Side-chain changes in a minibinder against a phage portal protein

Target, phage portal protein: MSAAACILYSDVPERLLISSIRHRDGVTEADLIAFDECPFSGEITETEHGMQIAFPWPRNRTMRHAIGDWLTHHGINFTVVM

Starting minibinder: EEEEEEEREIEEEMRRRGVEPREFREIRRLYRRARRSRELRRAVRLLVRNADDPRLVRSMISYLAAKLEAMQ

Here is the predicted structure of the unmutated complex.
Amino acid sequence: MSAAACILYSDVPERLLISSIRHRDGVTEADLIAFDECPFSGEITETEHGMQIAFPWPRNRTMRHAIGDWLTHHGINFTVVM
Amino acid sequence: EEEEEEEREIEEEMRRRGVEPREFREIRRLYRRARRSRELRRAVRLLVRNADDPRLVRSMISYLAAKLEAMQ
């Protein structure tokens, strides 16, 4: 069961959005966004509460810290969803 | 040179972890294209040394490919 670190699209500073790259997963067709200096793409989903971005929240501590540290560095609040 | 040694270390780690041959070749190709980018080289090293989930590996490969395509 995969966990995710979820954020609101509206919480992302515009400067990060301007330099971001939208792309699509070739297998799952998921709508993805890649940010500078963040080593994982997030999956964009539309919800009744607006657009959200879900990043992987892996069991590997080093990889998890890479995601968490990036989010914290940019002041982006996130919720881990199991 | 340091880049050549780093590439060799990455290949050895992939062999040690039993990375599928198709993914092995793709990661090696992405590293060579990413070698001028400290950010992307760091991402490849993170992938090779720490990823233990095939889905996560594939996701990181997709990420790297997208970043490299945008640099062209």

All structures and binding outcomes described here came from computation, not from experiment.

1. The p.Arg55Lys variant performed on a par in silico with the starting design, which remained the reference. Arg55, in binder helix 4, had only grazed target Ser2, and lysine kept the positive charge but made no steady contact. Nearby, binder Asn50 exchanged one hydrogen bond to target Asn60 for another. So marginal a contact at position 55 probably left little to lose.

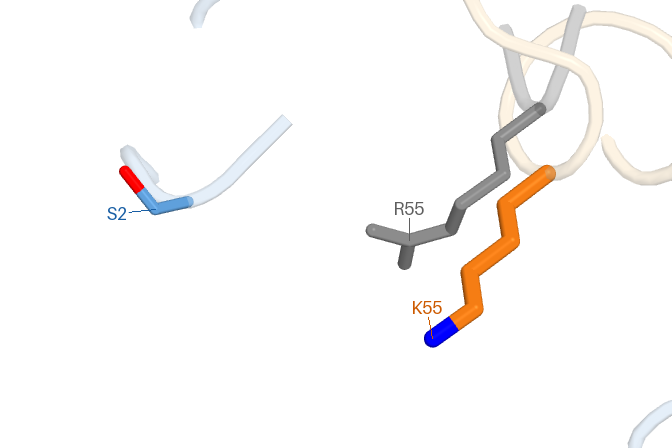
Close-up of p.Arg55Lys with target Ser2, showing the old side chain in gray, the new one in orange and the target residue in blue. Dashes in these pictures mark polar contacts in a single prediction; a bond that most other predictions lack is treated as absent in the text.

2. With p.Ala70Trp, the binder underperformed the reference in silico by a wide margin. Ala70, near the end of binder helix 4, had rested against target Ile21, whereas the tryptophan variant could not be placed reliably on the target. Both side chains are nonpolar, so size was the likelier problem: a space suited to a methyl group may not have accommodated an indole ring.

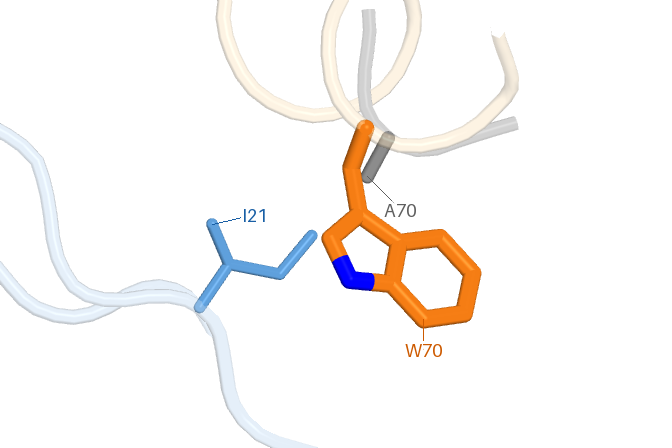
The p.Ala70Trp change with target Ile21.

3. The change p.Glu1Met outperformed the reference in silico and was carried forward. Neither glutamate nor methionine at the binder's N-terminus made a lasting contact with the target. The change removed a negative charge, but the contacts did not explain the gain.

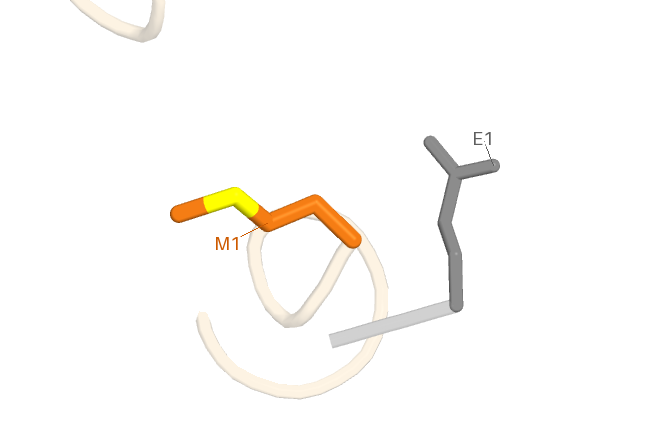
The p.Glu1Met change, with the old binder laid onto the new pose and no target residue near enough to draw.

4. The p.Glu39Asp variant greatly underperformed the new reference in silico. Glu39, in binder helix 3, had lain against target Glu37 and hydrogen-bonded to its backbone, despite the like charges of target Asp36 and Glu37. With aspartate, no dependable binding mode emerged. Being one methylene shorter, it may have lost those contacts while still bringing a negative charge to an acidic loop.

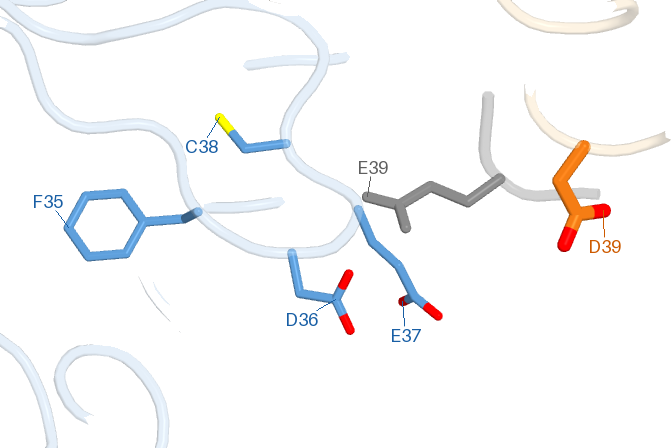
The p.Glu39Asp change with target Phe35, Asp36, Glu37 and Cys38.

5. Combining p.Glu26Leu + p.Lys67Phe gave a variant that underperformed severely in silico. Glu26, in binder helix 2, had made no steady target contact, while Lys67 in helix 4 had formed a salt bridge with target Asp36. The variant's position on the target was uncertain. Loss of the salt bridge was the more obvious suspect, although this pair alone could not separate the two effects.

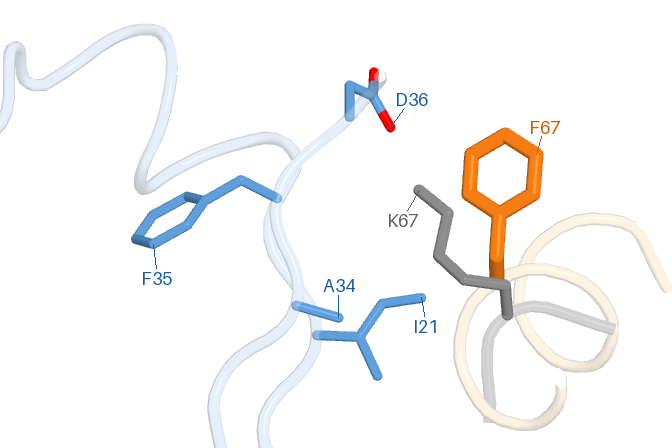
The p.Lys67Phe change with target Ile21, Ala34, Phe35 and Asp36.

6. In silico, p.Leu56Val roughly matched the reference, and it was not adopted. Leu56, in binder helix 4, had nestled against target Phe40, Pro56, Pro58 and Met63. Valine no longer reached target Pro56 but kept the other contacts, suggesting that a smaller aliphatic side chain covered this hydrophobic patch adequately.

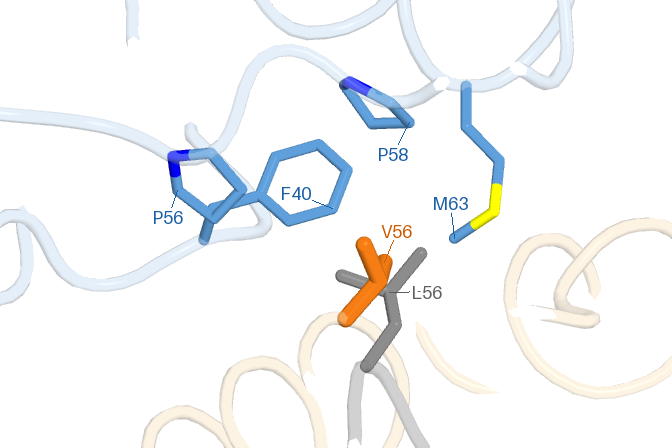
The p.Leu56Val change with target Phe40, Pro56, Pro58 and Met63.

7. The double variant p.Glu39Arg + p.Ser62Ala underperformed the reference heavily in silico. Binder Glu39 had engaged target Glu37, and Ser62 in binder helix 4 had just brushed target His23; after the changes, no convincing complex was predicted. Arginine would seem to complement the acidic loop, but it cannot accept a hydrogen bond as glutamate can, and its bulk may have fitted poorly. Neither change was isolated here.

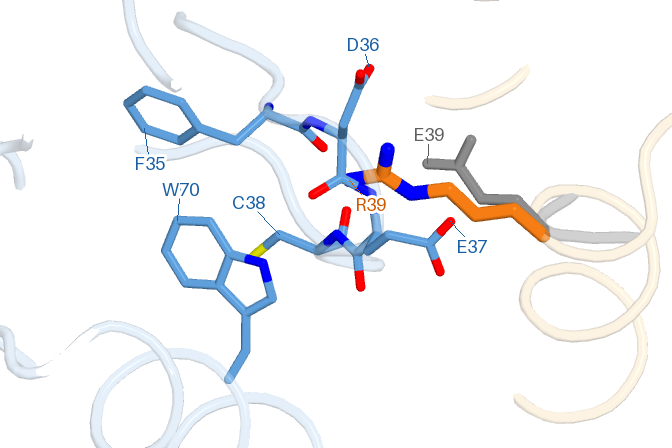
The p.Glu39Arg change, with the variant laid onto the earlier design's pose, beside target Phe35, Asp36, Glu37, Cys38 and Trp70.

8. A binder carrying p.Ser62Ala + p.Lys67Phe strongly underperformed in silico. It had no well-defined placement, so its contacts could not be assessed. Binder Ser62 had offered only a glancing contact with target His23, whereas Lys67 had paired with target Asp36. The result resembled that of variant 5, which pointed toward the phenylalanine they shared, without clearing the alanine.

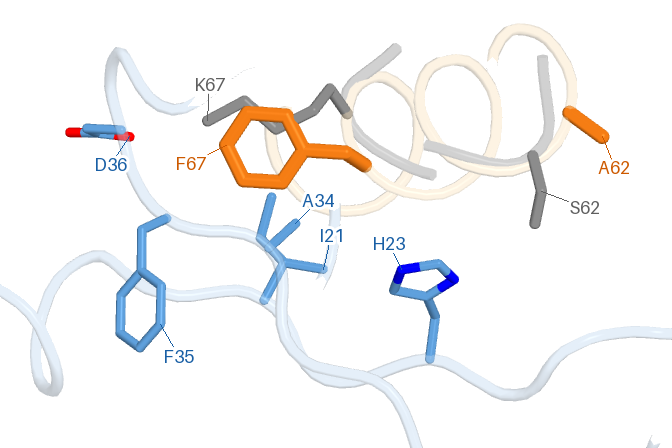
The p.Ser62Ala + p.Lys67Phe changes, with the variant laid onto the earlier design's pose, beside target Ile21, His23, Ala34, Phe35 and Asp36.

9. The pair p.Glu39Asp + p.Leu56Ser underperformed in silico, falling far below the reference. It altered both the binder's contact with target Glu37 and its cover of the patch around target Phe40 and Met63, and the complex could not be modelled with confidence. A small, polar serine would be expected to suit that nonpolar patch poorly. However, p.Glu39Asp alone had already caused a large loss, so the cost of serine remained unknown.

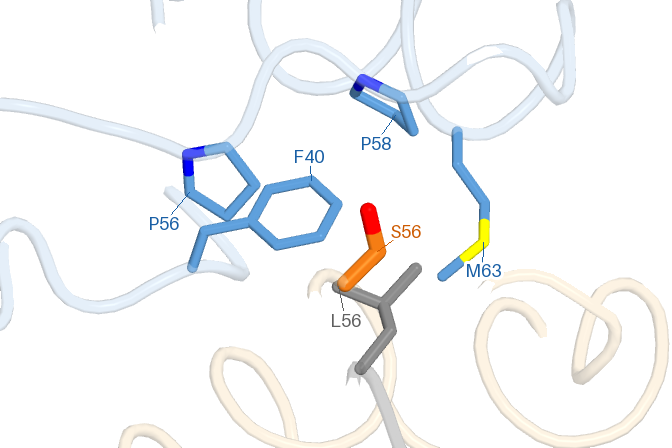
The p.Leu56Ser change with target Phe40, Pro56, Pro58 and Met63.

10. On its own, p.Lys67Phe greatly underperformed the reference in silico. An uncharged aromatic ring cannot replace the salt bridge from binder Lys67 to target Asp36, and no reliable bound arrangement was found. This single change was enough to account for the losses in variants 5 and 8, which therefore said little about the changes that had accompanied it.

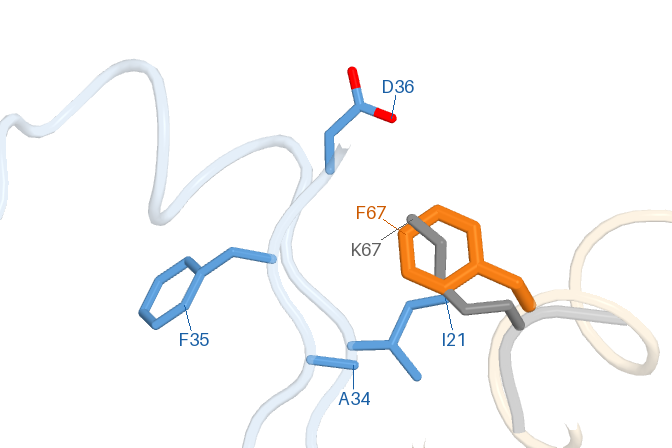
The p.Lys67Phe change beside target Ile21, Ala34, Phe35 and Asp36.

11. The p.Glu39Gln + p.Leu46Phe variant underperformed in silico. Binder Gln39 still lay against target Glu37 and removed the like-charge pairing, but it lost the hydrogen bond to that residue's backbone. Also in helix 3, Leu46 had contacted target Pro39, Phe40 and Met63, whereas phenylalanine met target Thr62, Met63 and Ala66. Binder Tyr63 gained a hydrogen bond to the backbone of target Phe35 but lost its packing against Cys38 and Pro39, and binder Asn50 no longer rested on target Asn60. The larger ring may have shifted the interface, or the lost hydrogen bond may have loosened it; the two effects could not be told apart.

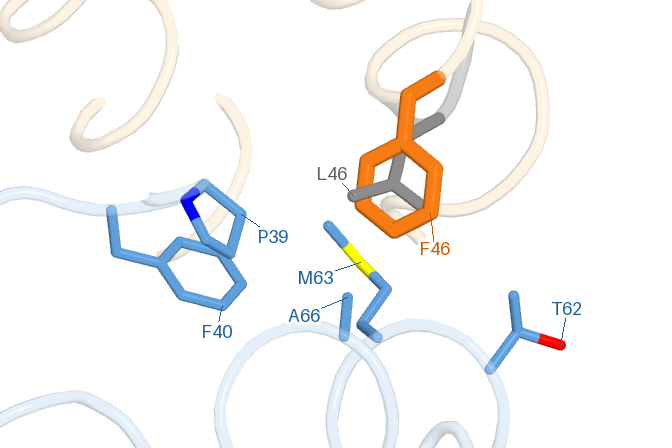
The p.Leu46Phe change with target Pro39, Phe40, Thr62, Met63 and Ala66.

12. Introduced alone, p.Glu26Leu outperformed the reference in silico and was retained alongside p.Glu1Met. Like the glutamate before it, Leu26 in binder helix 2 had no stable contact with the target. In helix 4, however, binder Arg55 gained a hydrogen bond to target Ser2, and binder Arg58 formed a salt bridge with target Asp25. The effect was presumably indirect, perhaps through the way the binder's helices sat together.

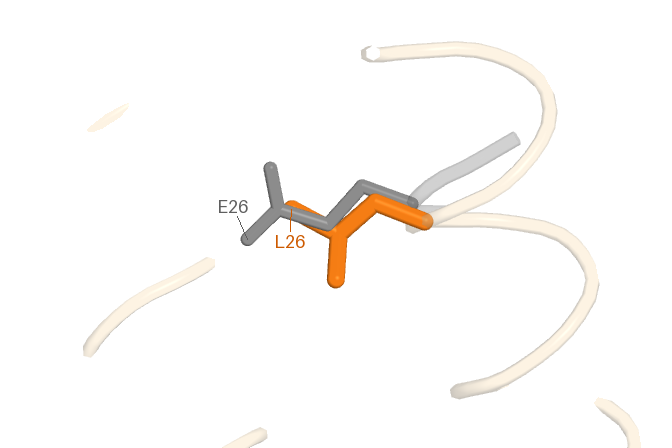
The p.Glu26Leu change, with no target residue near enough to draw.

13. Together, p.Leu56Val + p.Ser62Ala outperformed the updated reference in silico by a large margin, and both were carried forward. Binder Val56 again gave up target Pro56 while keeping Phe40, Pro58 and Met63. Binder Ser62 had lightly touched target His23 and Leu32, and alanine also skimmed target Ser41. Binder Ser59 gained hydrogen bonding to the backbone of target Ser41, including a backbone-to-backbone link, and binder Arg55 settled against target Ser2. Binder Tyr63 lost its contact with target Ala34 and its hydrogen bond to the Cys38 backbone. The smaller side chains may have let helix 4 sit closer to Ser41. Valine had been neutral on an earlier reference, which hinted at a role for alanine or for the combination, but alanine was not tested alone.

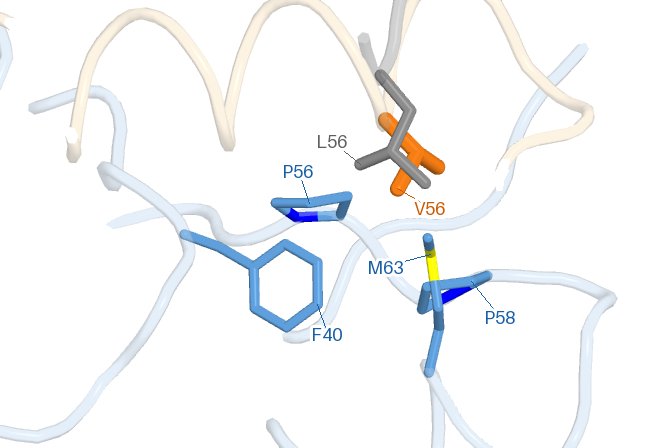
The p.Leu56Val change beside target Phe40, Pro56, Pro58 and Met63.

14. Applied to this new reference, p.Lys67Phe underperformed drastically in silico. Binder Lys67 had kept its salt bridge to target Asp36, and with phenylalanine the predicted placement became unreliable. The contacts gained elsewhere along helix 4 apparently could not compensate.

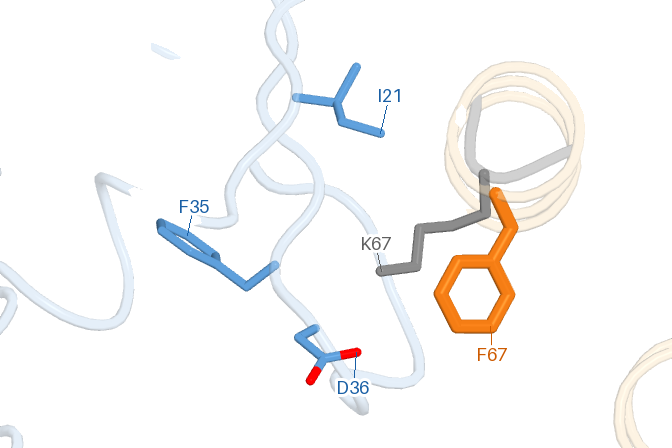
The p.Lys67Phe change with target Ile21, Phe35 and Asp36.

15. In silico, the p.Leu46Asp variant underperformed the reference severely. Binder Leu46 had been seated against target Pro39 and Met63, and the aspartate variant yielded no trustworthy complex. Burying a carboxylate against these nonpolar residues would strip it of water without supplying a partner for its charge, which probably explained the loss.

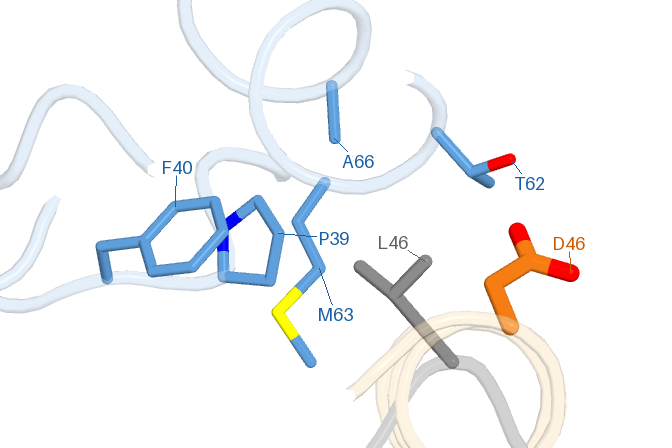
The p.Leu46Asp change, with the variant laid onto the earlier design's pose, beside target Pro39, Phe40, Thr62, Met63 and Ala66.

16. As a single change, p.Glu39Arg underperformed by a wide margin in silico. Binder Glu39 had still been hydrogen-bonded to the backbone of target Glu37, whereas the arginine variant had no clear binding mode. Aspartate had kept the charge and arginine reversed it, yet both fared badly, and glutamine had lost the hydrogen bond. The site therefore seemed to depend on glutamate's reach and hydrogen-bonding geometry more than on charge complementarity.

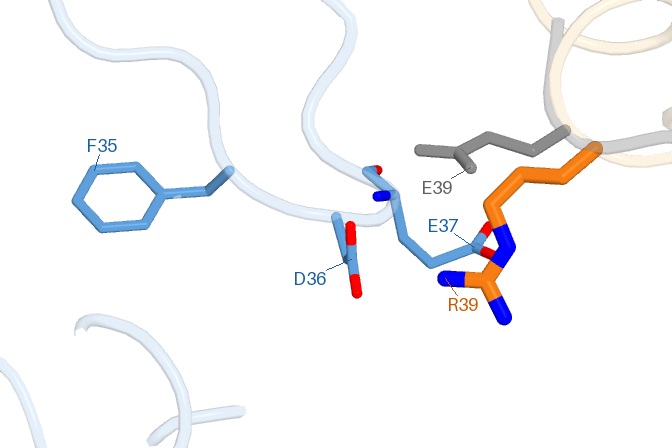
The p.Glu39Arg change, with the variant laid onto the earlier design's pose, beside target Phe35, Asp36 and Glu37.

17. The combination p.Glu20Ser + p.Lys67Phe greatly underperformed the reference in silico. Glu20, in a binder loop, had made no persistent target contact, while binder Lys67 had paired with target Asp36. Like every variant bearing Phe67, this one could not be positioned with confidence. Loss of the salt bridge was the likely cause, and any effect of the serine was hidden.

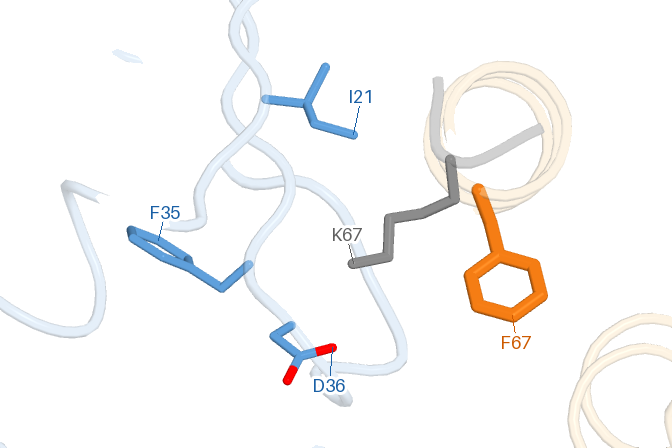
The p.Lys67Phe change beside target Ile21, Phe35 and Asp36.

The best design overall was variant 13, which carried p.Glu1Met + p.Glu26Leu + p.Leu56Val + p.Ser62Ala. It far outperformed the starting design in silico, and its interface was predicted with confidence.

Final minibinder: MEEEEEEREIEEEMRRRGVEPREFRLIRRLYRRARRSRELRRAVRLLVRNADDPRVVRSMIAYLAAKLEAMQ

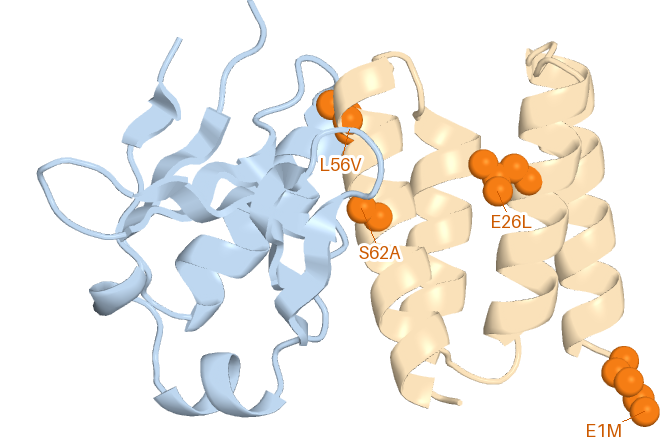
The whole final complex, with the target in pale blue, the binder in pale orange and the side chains that differ from the start as orange spheres.

The predictions favored a binder that covered the target's hydrophobic patch from helices 3 and 4. Binder Leu46 lay on target Pro39 and Met63, valine or leucine at binder position 56 met target Phe40, Pro58 and Met63, and binder Met60 contacted target Phe40 and Met63. Binder Tyr63 spanned target Cys38 to Ser41, and binder Asn50 met target Asn60, Thr62 and Met63, although binder positions 50, 60 and 63 were never varied. At the target's acidic loop, the predictions favored binder Lys67 opposite Asp36 and binder Glu39 at the backbone of Glu37. Binder Arg55, Arg58 and Ser59 added polar contacts with target Ser2, Asp25 and Ser41, respectively.

Compact side chains were preferred along helix 4, namely Ala70 against target Ile21 and Ala62 in combination with Val56. Away from the interface, binder Met1 and Leu26 helped without steady contacts of their own. The changes predicted to be best avoided were tryptophan at binder position 70, phenylalanine at 67, aspartate at 46, aspartate or arginine at 39 and, less severely, the pairing of Gln39 with Phe46.